# Substitutions in a minibinder for phosphopantetheine adenylyltransferase

Target, phosphopantetheine adenylyltransferase from Methanosarcinaceae: MVKVVLGGTFEYLHAGHSRLIDKAFLILKESGGGCVHIGLTSDEMAGKKNHAVSEYSVRKNELEKYTAALIEKNGLSKDCCFISKLDDPIGPAAAGDYDYIVVSPETRKGAEKINQIRRDSGLKEIRICEVDFVMADDKIPISSTRIYNGEIDKNGRVQR

Starting design, a 64-residue minibinder: NSNSESKLSLEELKKIIEELKEEYPDFKDIFDRAKKDIENADSNRERVYILAYYLFMAAQAKYN

Backbone model:
């Protein structure tokens, strides 16, 4: 049984986010079960972005719809996914020892720094599982900022 | 009280926090909270978990 972790704001829940989430549940399927912990930013933390972000409850509902479909598709236990506030000071994600962290090329450096701190402290490293960027039609990675600015839609189609 | 296995002192962890504030400038307030939390922790093992979690928080929130 494995524990997989990732986090974010997930606004907009775009194809790049989907690739991260899909990989987390594939790890569970290939490992014979376990859990995925998704840390979802509070409205306060999400407010640090320079664009409008939907309320936590809206973002959580969309994420729950996506993960529920993925759980069913992969034949996983209905109770295998936990979504909690990323910045909750006493949240379950804060206390967990995780087996895997799922990253993109942008977040890999942060995960390597986490492992450096853990290693320098005599703690077990978390296995890093990196997925590739999802490219928009213009061959630049999909991002929430580009969607907010009207450059692309959440599937990476260029807008004009 | 927990058994500490950390090789990093509290002062070294605080230095790491200051470096992280420069790397993640939009999250300076989060790392200021991390500093308070590690000062109040009961062991160096707990301090490392706290710092690692705040780093996870900032990095994931910034890009995802």
């Amino acid at each position: 049984m494995v524990k997989v972790v990732l986090g974010g704001t997930f606004e907009y829940l775009h194809a790049g986010h989907s690739r991260l989430i899909d990989k987390a549940f594939l790890i569970l399927k290939e490992s014979g079960g376990g859990c995925v912990h998704i840390g979802l930013t509070s409205d306060e933390m999400a407010g640090k972005k320079n664009h409008a972000v939907s309320e936590y409850s809206v973002r959580k509902n969309e994420l729950e719809k996506y993960t529920a479909a993925l759980i069913e598709k992969n034949g996983l236990s209905k109770d295998c996914c936990f979504i909690s506030k990323l910045d909750d000071p006493i949240g379950p994600a804060a206390a967990g020892d995780y087996d895997y962290i799922v990253v993109s090329p942008e977040t890999r450096k942060g995960a390597e720094k986490i492992n450096q701190i853990r290693r320098d402290s005599g703690l077990k490293e978390i296995r890093i599982c990196e997925v590739d960027f999802v490219m928009a039609d213009d061959k630049i990675p999909i991002s929430s900022t580009r969607i907010y600015n009207g450059e692309i839609d959440k599937n990476g189609r260029v807008q004009r | 009280n927990s058994n500490s296995e950390s090789k990093l002192s509290l002062e070294e962890l605080k230095k790491i926090i200051e470096e992280l504030k420069e790397e993640y400038p939009d999250f300076k307030d989060i790392f200021d909270r991390a500093k308070k939390d590690i000062e109040n922790a009961d062991s160096n093992r707990e301090r490392v978990y706290i710092l690692a979690y705040y780093l996870f928080m900032a990095a994931q929130a910034k890009y995802n």

The site combines a hydrophobic strand surface (target Val5, Leu6, Leu86, Ile101), a helix bearing target Ile114 and Ile117, and polar edges around target His17 and Lys48. The binder's third helix supplies most of the starting contacts. Every structure and binding outcome here is computed rather than measured.

## Round 1: Y24A+D26W

If the binder carried Y24A+D26W, would its predicted binding get stronger?

Result: No, it would weaken greatly. In the binder's loop, Ala24 loses tyrosine's faint contact with target Gly110, while Trp26 rests against target Lys48 and hydrogen-bonds to it through the backbone. Binder Phe27 loses Lys48, and binder Met57 loses target Met45, so the bulky indole may displace useful packing.

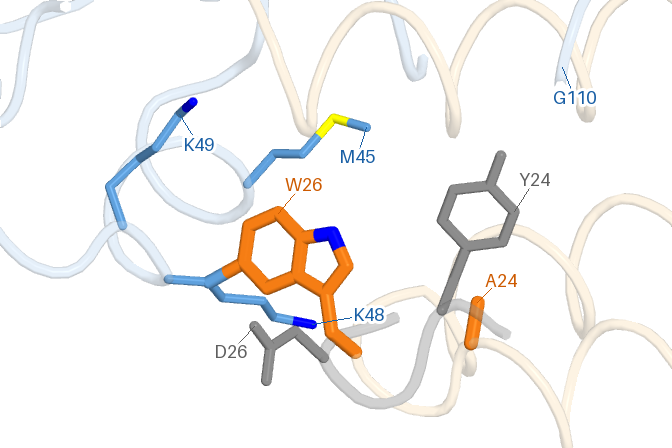
D26W and Y24A near target Met45, Lys48 and Gly110, with old side chains gray, new ones orange and target residues blue. Throughout, dashed lines are the polar contacts of just the one model drawn; the text follows the consensus of the predictions, so the two can differ.

## Round 2: I16P+A59T

Does I16P+A59T retain, exceed or fall short of the starting design's predicted binding?

Result: It falls short. Proline gives up the contact between binder Ile16 and target Ile117, and may also distort the first helix. Binder Thr59, like alanine, only grazes target Thr107 and Gly110, offering little in return.

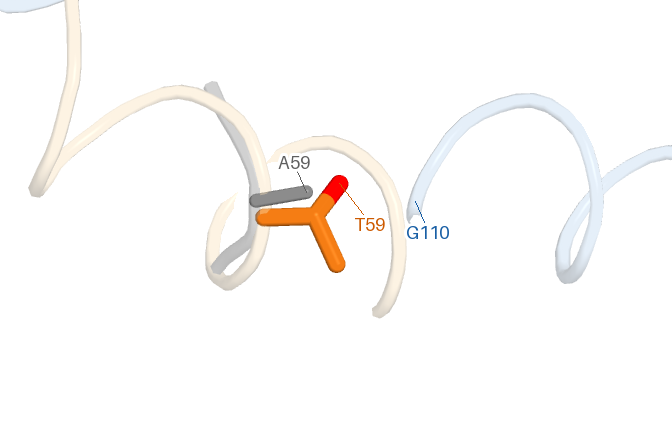
A59T beside target Gly110.

## Round 3: S6H+V48L

In the model, does S6H+V48L tighten or loosen the complex?

Result: It loosens the complex greatly. Binder Leu48, in the third helix, keeps valine's contacts with target Ser121 and Leu123 but loses Arg118. Binder His6 remains peripheral. Binder Leu8 also leaves target Asp120, suggesting a local shift, though these modest changes hardly explain so large a drop.

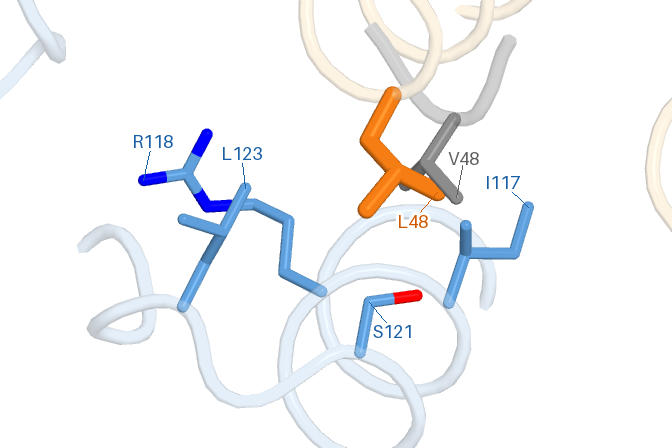
V48L among target Ile117, Arg118, Ser121 and Leu123.

## Round 4: Y49F+Y53F

What is the predicted binding consequence of Y49F+Y53F?

Result: Reduced binding. Removing these third-helix hydroxyls costs binder position 49 its hydrogen bond to target Asp97, and position 53 its bond to the target Leu86 backbone. Both rings still find hydrophobic partners, so the lost polar contacts may matter, but their shares cannot be separated.

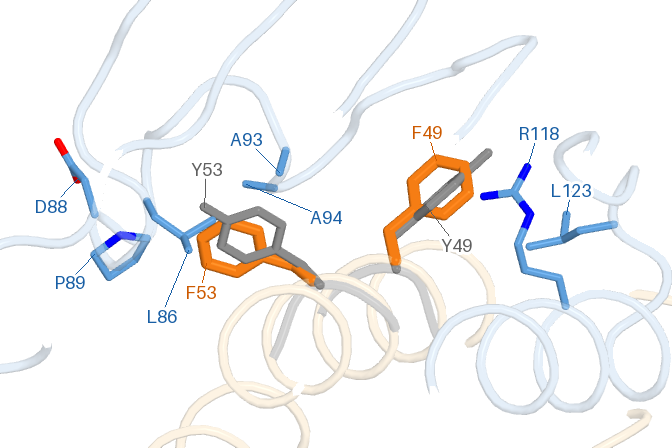
Y49F and Y53F near target Leu86, Pro89, Ala94 and Leu123.

## Round 5: E5R+F27L

Would E5R+F27L strengthen predicted binding?

Result: No, it would weaken sharply. Binder Phe27 spans target Met45 and Lys48, whereas the smaller leucine reaches only Lys48. Binder Arg5 finds no lasting partner, and backbone bonds to target Leu86 and Phe10 disappear elsewhere. The loop may need an aromatic ring to seat properly.

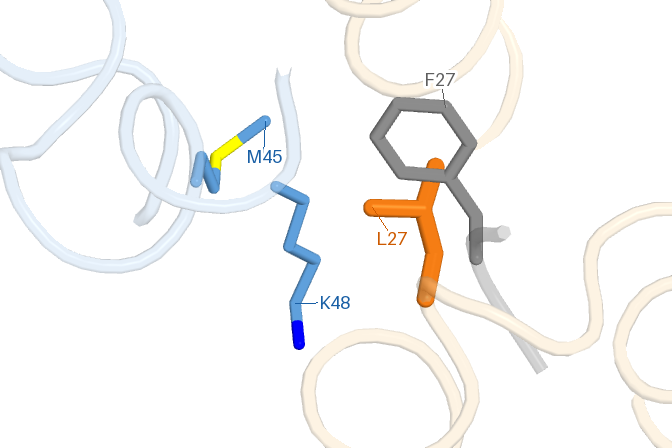
F27L beside target Met45 and Lys48.

## Round 6: R33K+A52L

How does R33K+A52L compare with the starting design in predicted binding?

Result: It exceeds it. Binder Ala52, in the third helix, scarcely reaches target Ile114, but leucine nestles against Ile114, Ile117 and Arg118. Binder Lys33 merely brushes target Asp87. Filling hydrophobic space is the likelier explanation, although the substitutions are not tested apart. Both carry forward.

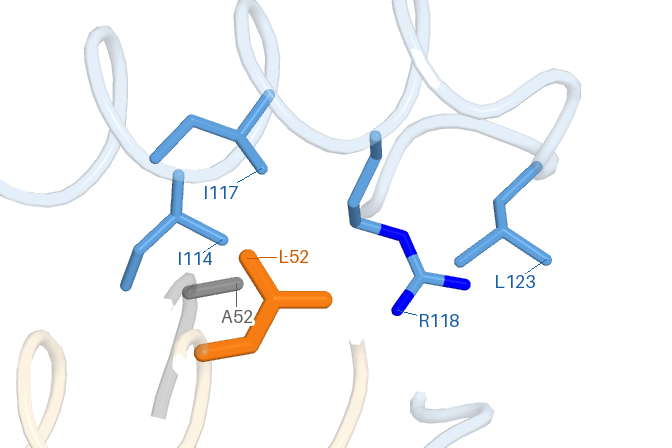
A52L among target Ile114, Ile117, Arg118 and Leu123.

## Round 7: Q60M+N64D

Does adding Q60M+N64D tighten or loosen the modelled complex?

Result: It tightens the complex. Binder Met60 keeps glutamine's contact with target Gly7 and adds Ile101 and Thr107, suiting a largely nonpolar spot. The binder's terminal residue relocates: Asn64 bonded to target Gly7, Phe10 and His17, while Asp64 forms a salt bridge with target Lys49 and hydrogen bonds with His51, Ser144 and Thr145. Either change could help, and both join the best design so far.

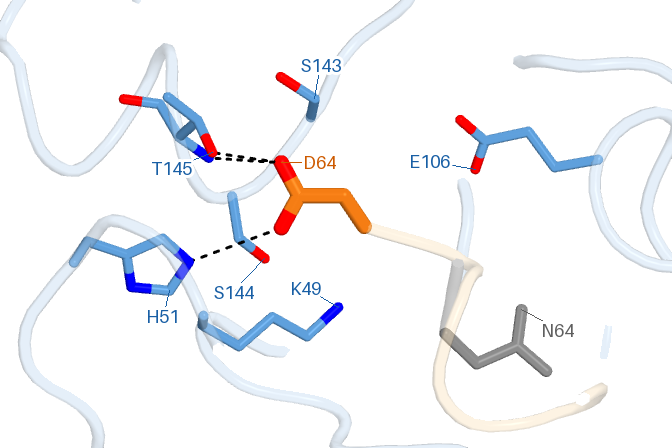
N64D near target Lys49, His51, Ser144 and Thr145, with the old binder laid onto the new pose.

## Round 8: L52Q+D64Y

What does L52Q+D64Y do to predicted binding?

Result: It reduces binding. Binder Gln52 hydrogen-bonds to target Gly96 and Arg118 but loses leucine's contact with Ile117. Binder Tyr64 abandons the salt bridge and lies against target His17 and Leu20. The new contacts apparently do not repay those surrendered.

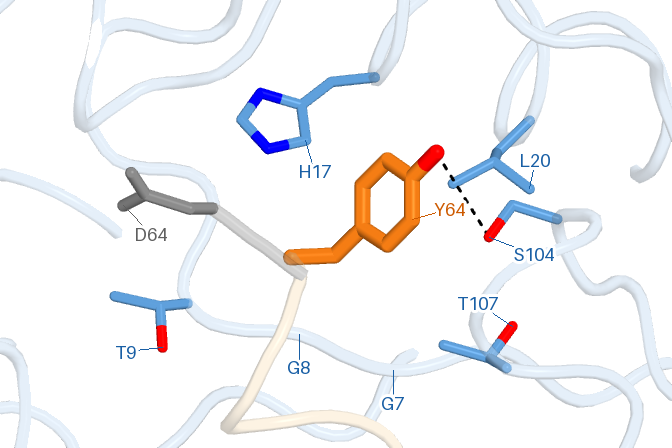
D64Y near target His17, Leu20, Ser104 and Thr107, with the old binder laid onto the new pose.

## Round 9: L8F+Y53F

If the binder carried L8F+Y53F, would predicted binding get stronger?

Result: No, it would stay about the same. Binder Phe8 meets target Asp120 as leucine did. Binder Phe53 loses the hydrogen bonds to the backbone of target Lys85, Asp87 and Asp88, yet still lies along Leu86 to Pro89. Here the ring seems to matter more than the hydroxyl. Neither substitution is kept.

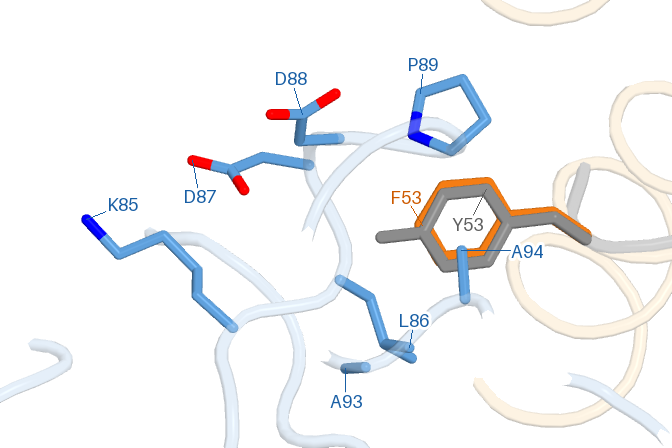
Y53F beside target Lys85 to Pro89, Ala93 and Ala94.

## Round 10: V48M+D64S

Does V48M+D64S retain, exceed or fall short of the predicted binding of the best design so far?

Result: It falls short. Binder Met48 touches target Ser121 just as valine does. Binder Ser64 exchanges aspartate's salt bridge and polar network for a backbone bond to target His17. The weaker terminal attachment is a plausible cause, though methionine may contribute.

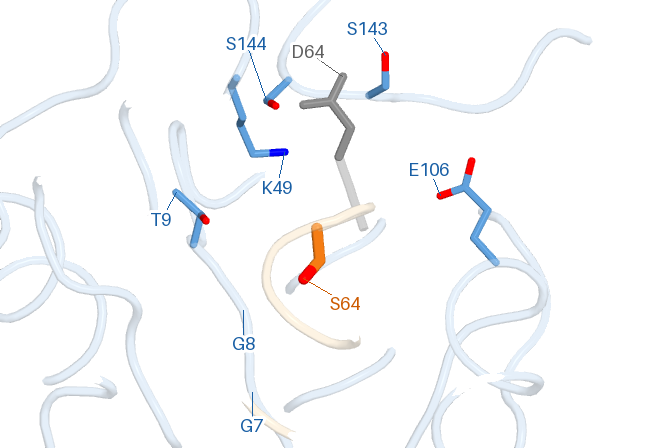
D64S near target Gly7, Lys49, Ser143 and Ser144.

## Round 11: F56Y+M60Q

In the model, does F56Y+M60Q tighten or loosen the complex?

Result: It loosens the complex. Binder Tyr56 gains a hydrogen bond to the target Leu6 backbone but loses phenylalanine's contacts with Gly7 and Ile114. Binder Gln60 gives up target Ile101 and Thr107. Both add polarity against a hydrophobic surface, where shedding water is probably costly.

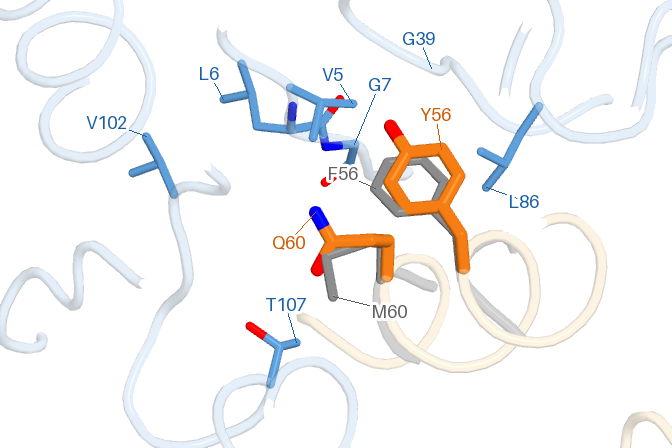
F56Y and M60Q near target Val5, Leu6, Gly7, Leu86 and Thr107.

## Round 12: Y53F+L55I

What is the predicted binding consequence of Y53F+L55I?

Result: Essentially unaltered binding. Binder Phe53 again loses tyrosine's hydrogen bonds while preserving its packing. Binder Ile55 meets target Lys113 and Ile114 as leucine does, suggesting that either shape fits. Neither substitution carries forward.

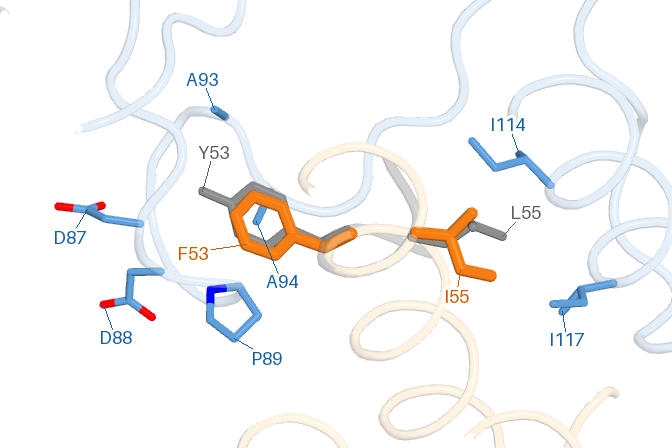
Y53F and L55I near target Asp88, Pro89, Ala94, Ile114 and Ile117.

## Round 13: Y49Q+Y63Q

Would Y49Q+Y63Q strengthen predicted binding?

Result: No, it would stay about level, and neither is kept. Binder Gln49 trades target Ala94, Asp97 and Leu123 for Ala95. In the binder's tail, Gln63 loses the ring's contacts with target His17 and Phe133, but keeps Leu20 and hydrogen-bonds to Ser104. Neither tyrosine appears indispensable.

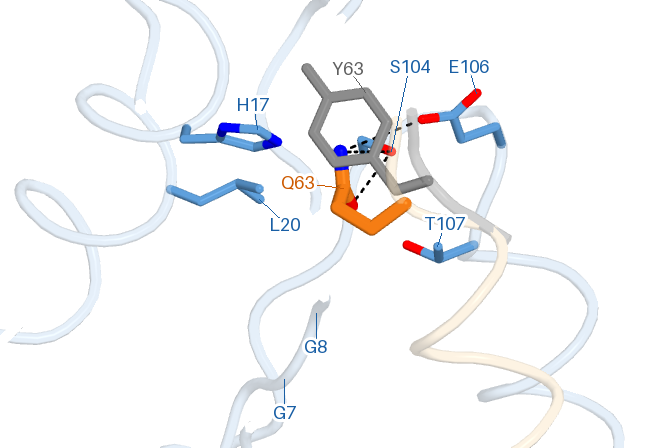
Y63Q near target His17, Leu20, Ser104 and Thr107.

## Round 14: Y49E+D64Q

How does Y49E+D64Q compare with the best design so far in predicted binding?

Result: It roughly retains it, and the design stays unchanged. Binder Glu49 loses the bond to target Asp97 and only skims Ala95. Binder Gln64 leaves aspartate's partners and hydrogen-bonds to target Gly7, Ser104 and Thr107, while binder Lys33 gains a salt bridge with target Asp88. These alternative polar contacts may compensate.

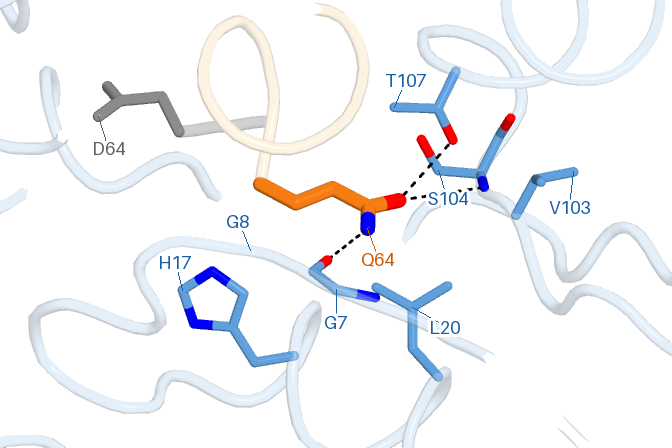
D64Q near target Gly7, His17, Ser104 and Thr107, with the old binder laid onto the new pose.

## Round 15: Y49G+L55M

Does Y49G+L55M tighten or loosen the modelled complex?

Result: It loosens the complex. Binder Gly49 loses tyrosine's contacts, while binder Met55 keeps leucine's and adds target Gly110. Since glutamate is tolerated at position 49 with little contact, glycine's tendency to destabilize helices is a likelier cause than lost packing. An effect of methionine remains possible.

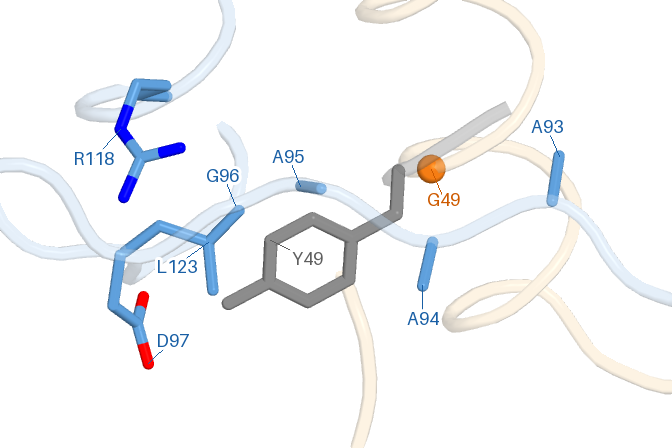
Y49G near target Ala94, Asp97 and Leu123.

## Round 16: E19S+A59L

What does E19S+A59L do to predicted binding?

Result: It leaves binding about the same, and neither is kept. Binder Ser19 drops glutamate's marginal contact with target Lys113. Binder Leu59 adds target Thr107 to alanine's Gly110, but neighbouring Met60 shifts from target Ile101 and Thr107 toward Gly8 and Leu86. The extra bulk seems only to redistribute packing.

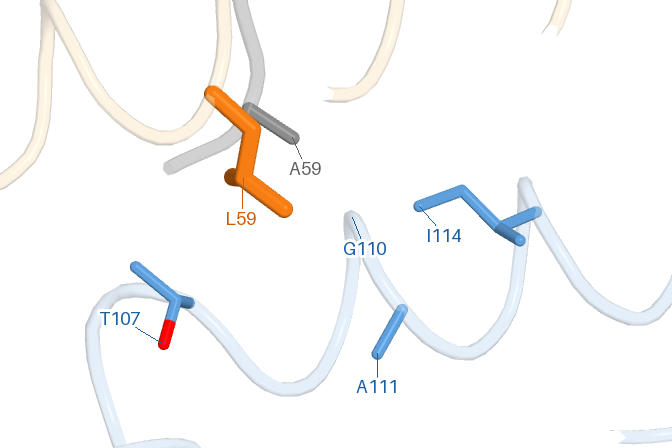
A59L beside target Thr107, Gly110, Ala111 and Ile114.

## The final design

The best design overall comes from round 7 and carries R33K+A52L+Q60M+N64D. Its interface is confidently modelled, and its predicted binding is far stronger than the starting design's.

Final sequence: NSNSESKLSLEELKKIIEELKEEYPDFKDIFDKAKKDIENADSNRERVYILLYYLFMAAMAKYD

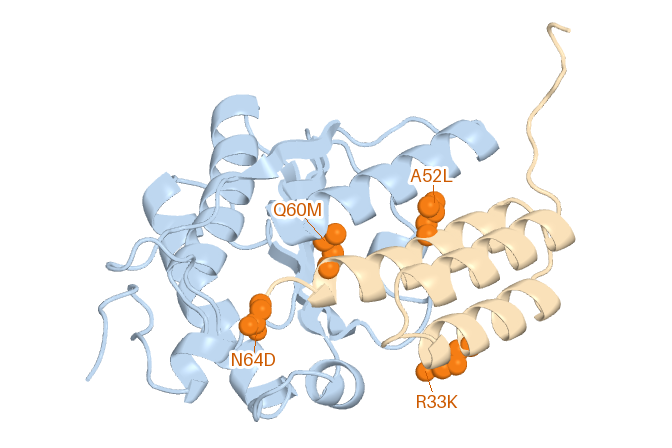
The final complex, with the target pale blue, the binder pale orange and side chains that differ from the start as orange spheres.

## What this target wants

The predictions favor a hydrophobic face on the binder's third helix: Leu52 against target Ile114 and Ile117, Phe56 against the strands, and Met60 reaching target Ile101. Binder position 53 suits an aromatic ring along target Leu86 to Pro89, and position 55 accepts leucine or isoleucine. At the binder's terminus, aspartate near target Lys49 is favored, with glutamine a plausible alternative. Binder positions 49 and 63 tolerate glutamine.

The predictions also favor keeping binder Phe27 beside target Lys48 and the compact Val48 beside target Ser121. They disfavor added polarity at binder positions 52, 56 and 60, serine or tyrosine at 64, tryptophan at 26, and proline or glycine within the helices. Because substitutions come in pairs throughout, each single-position preference remains an inference.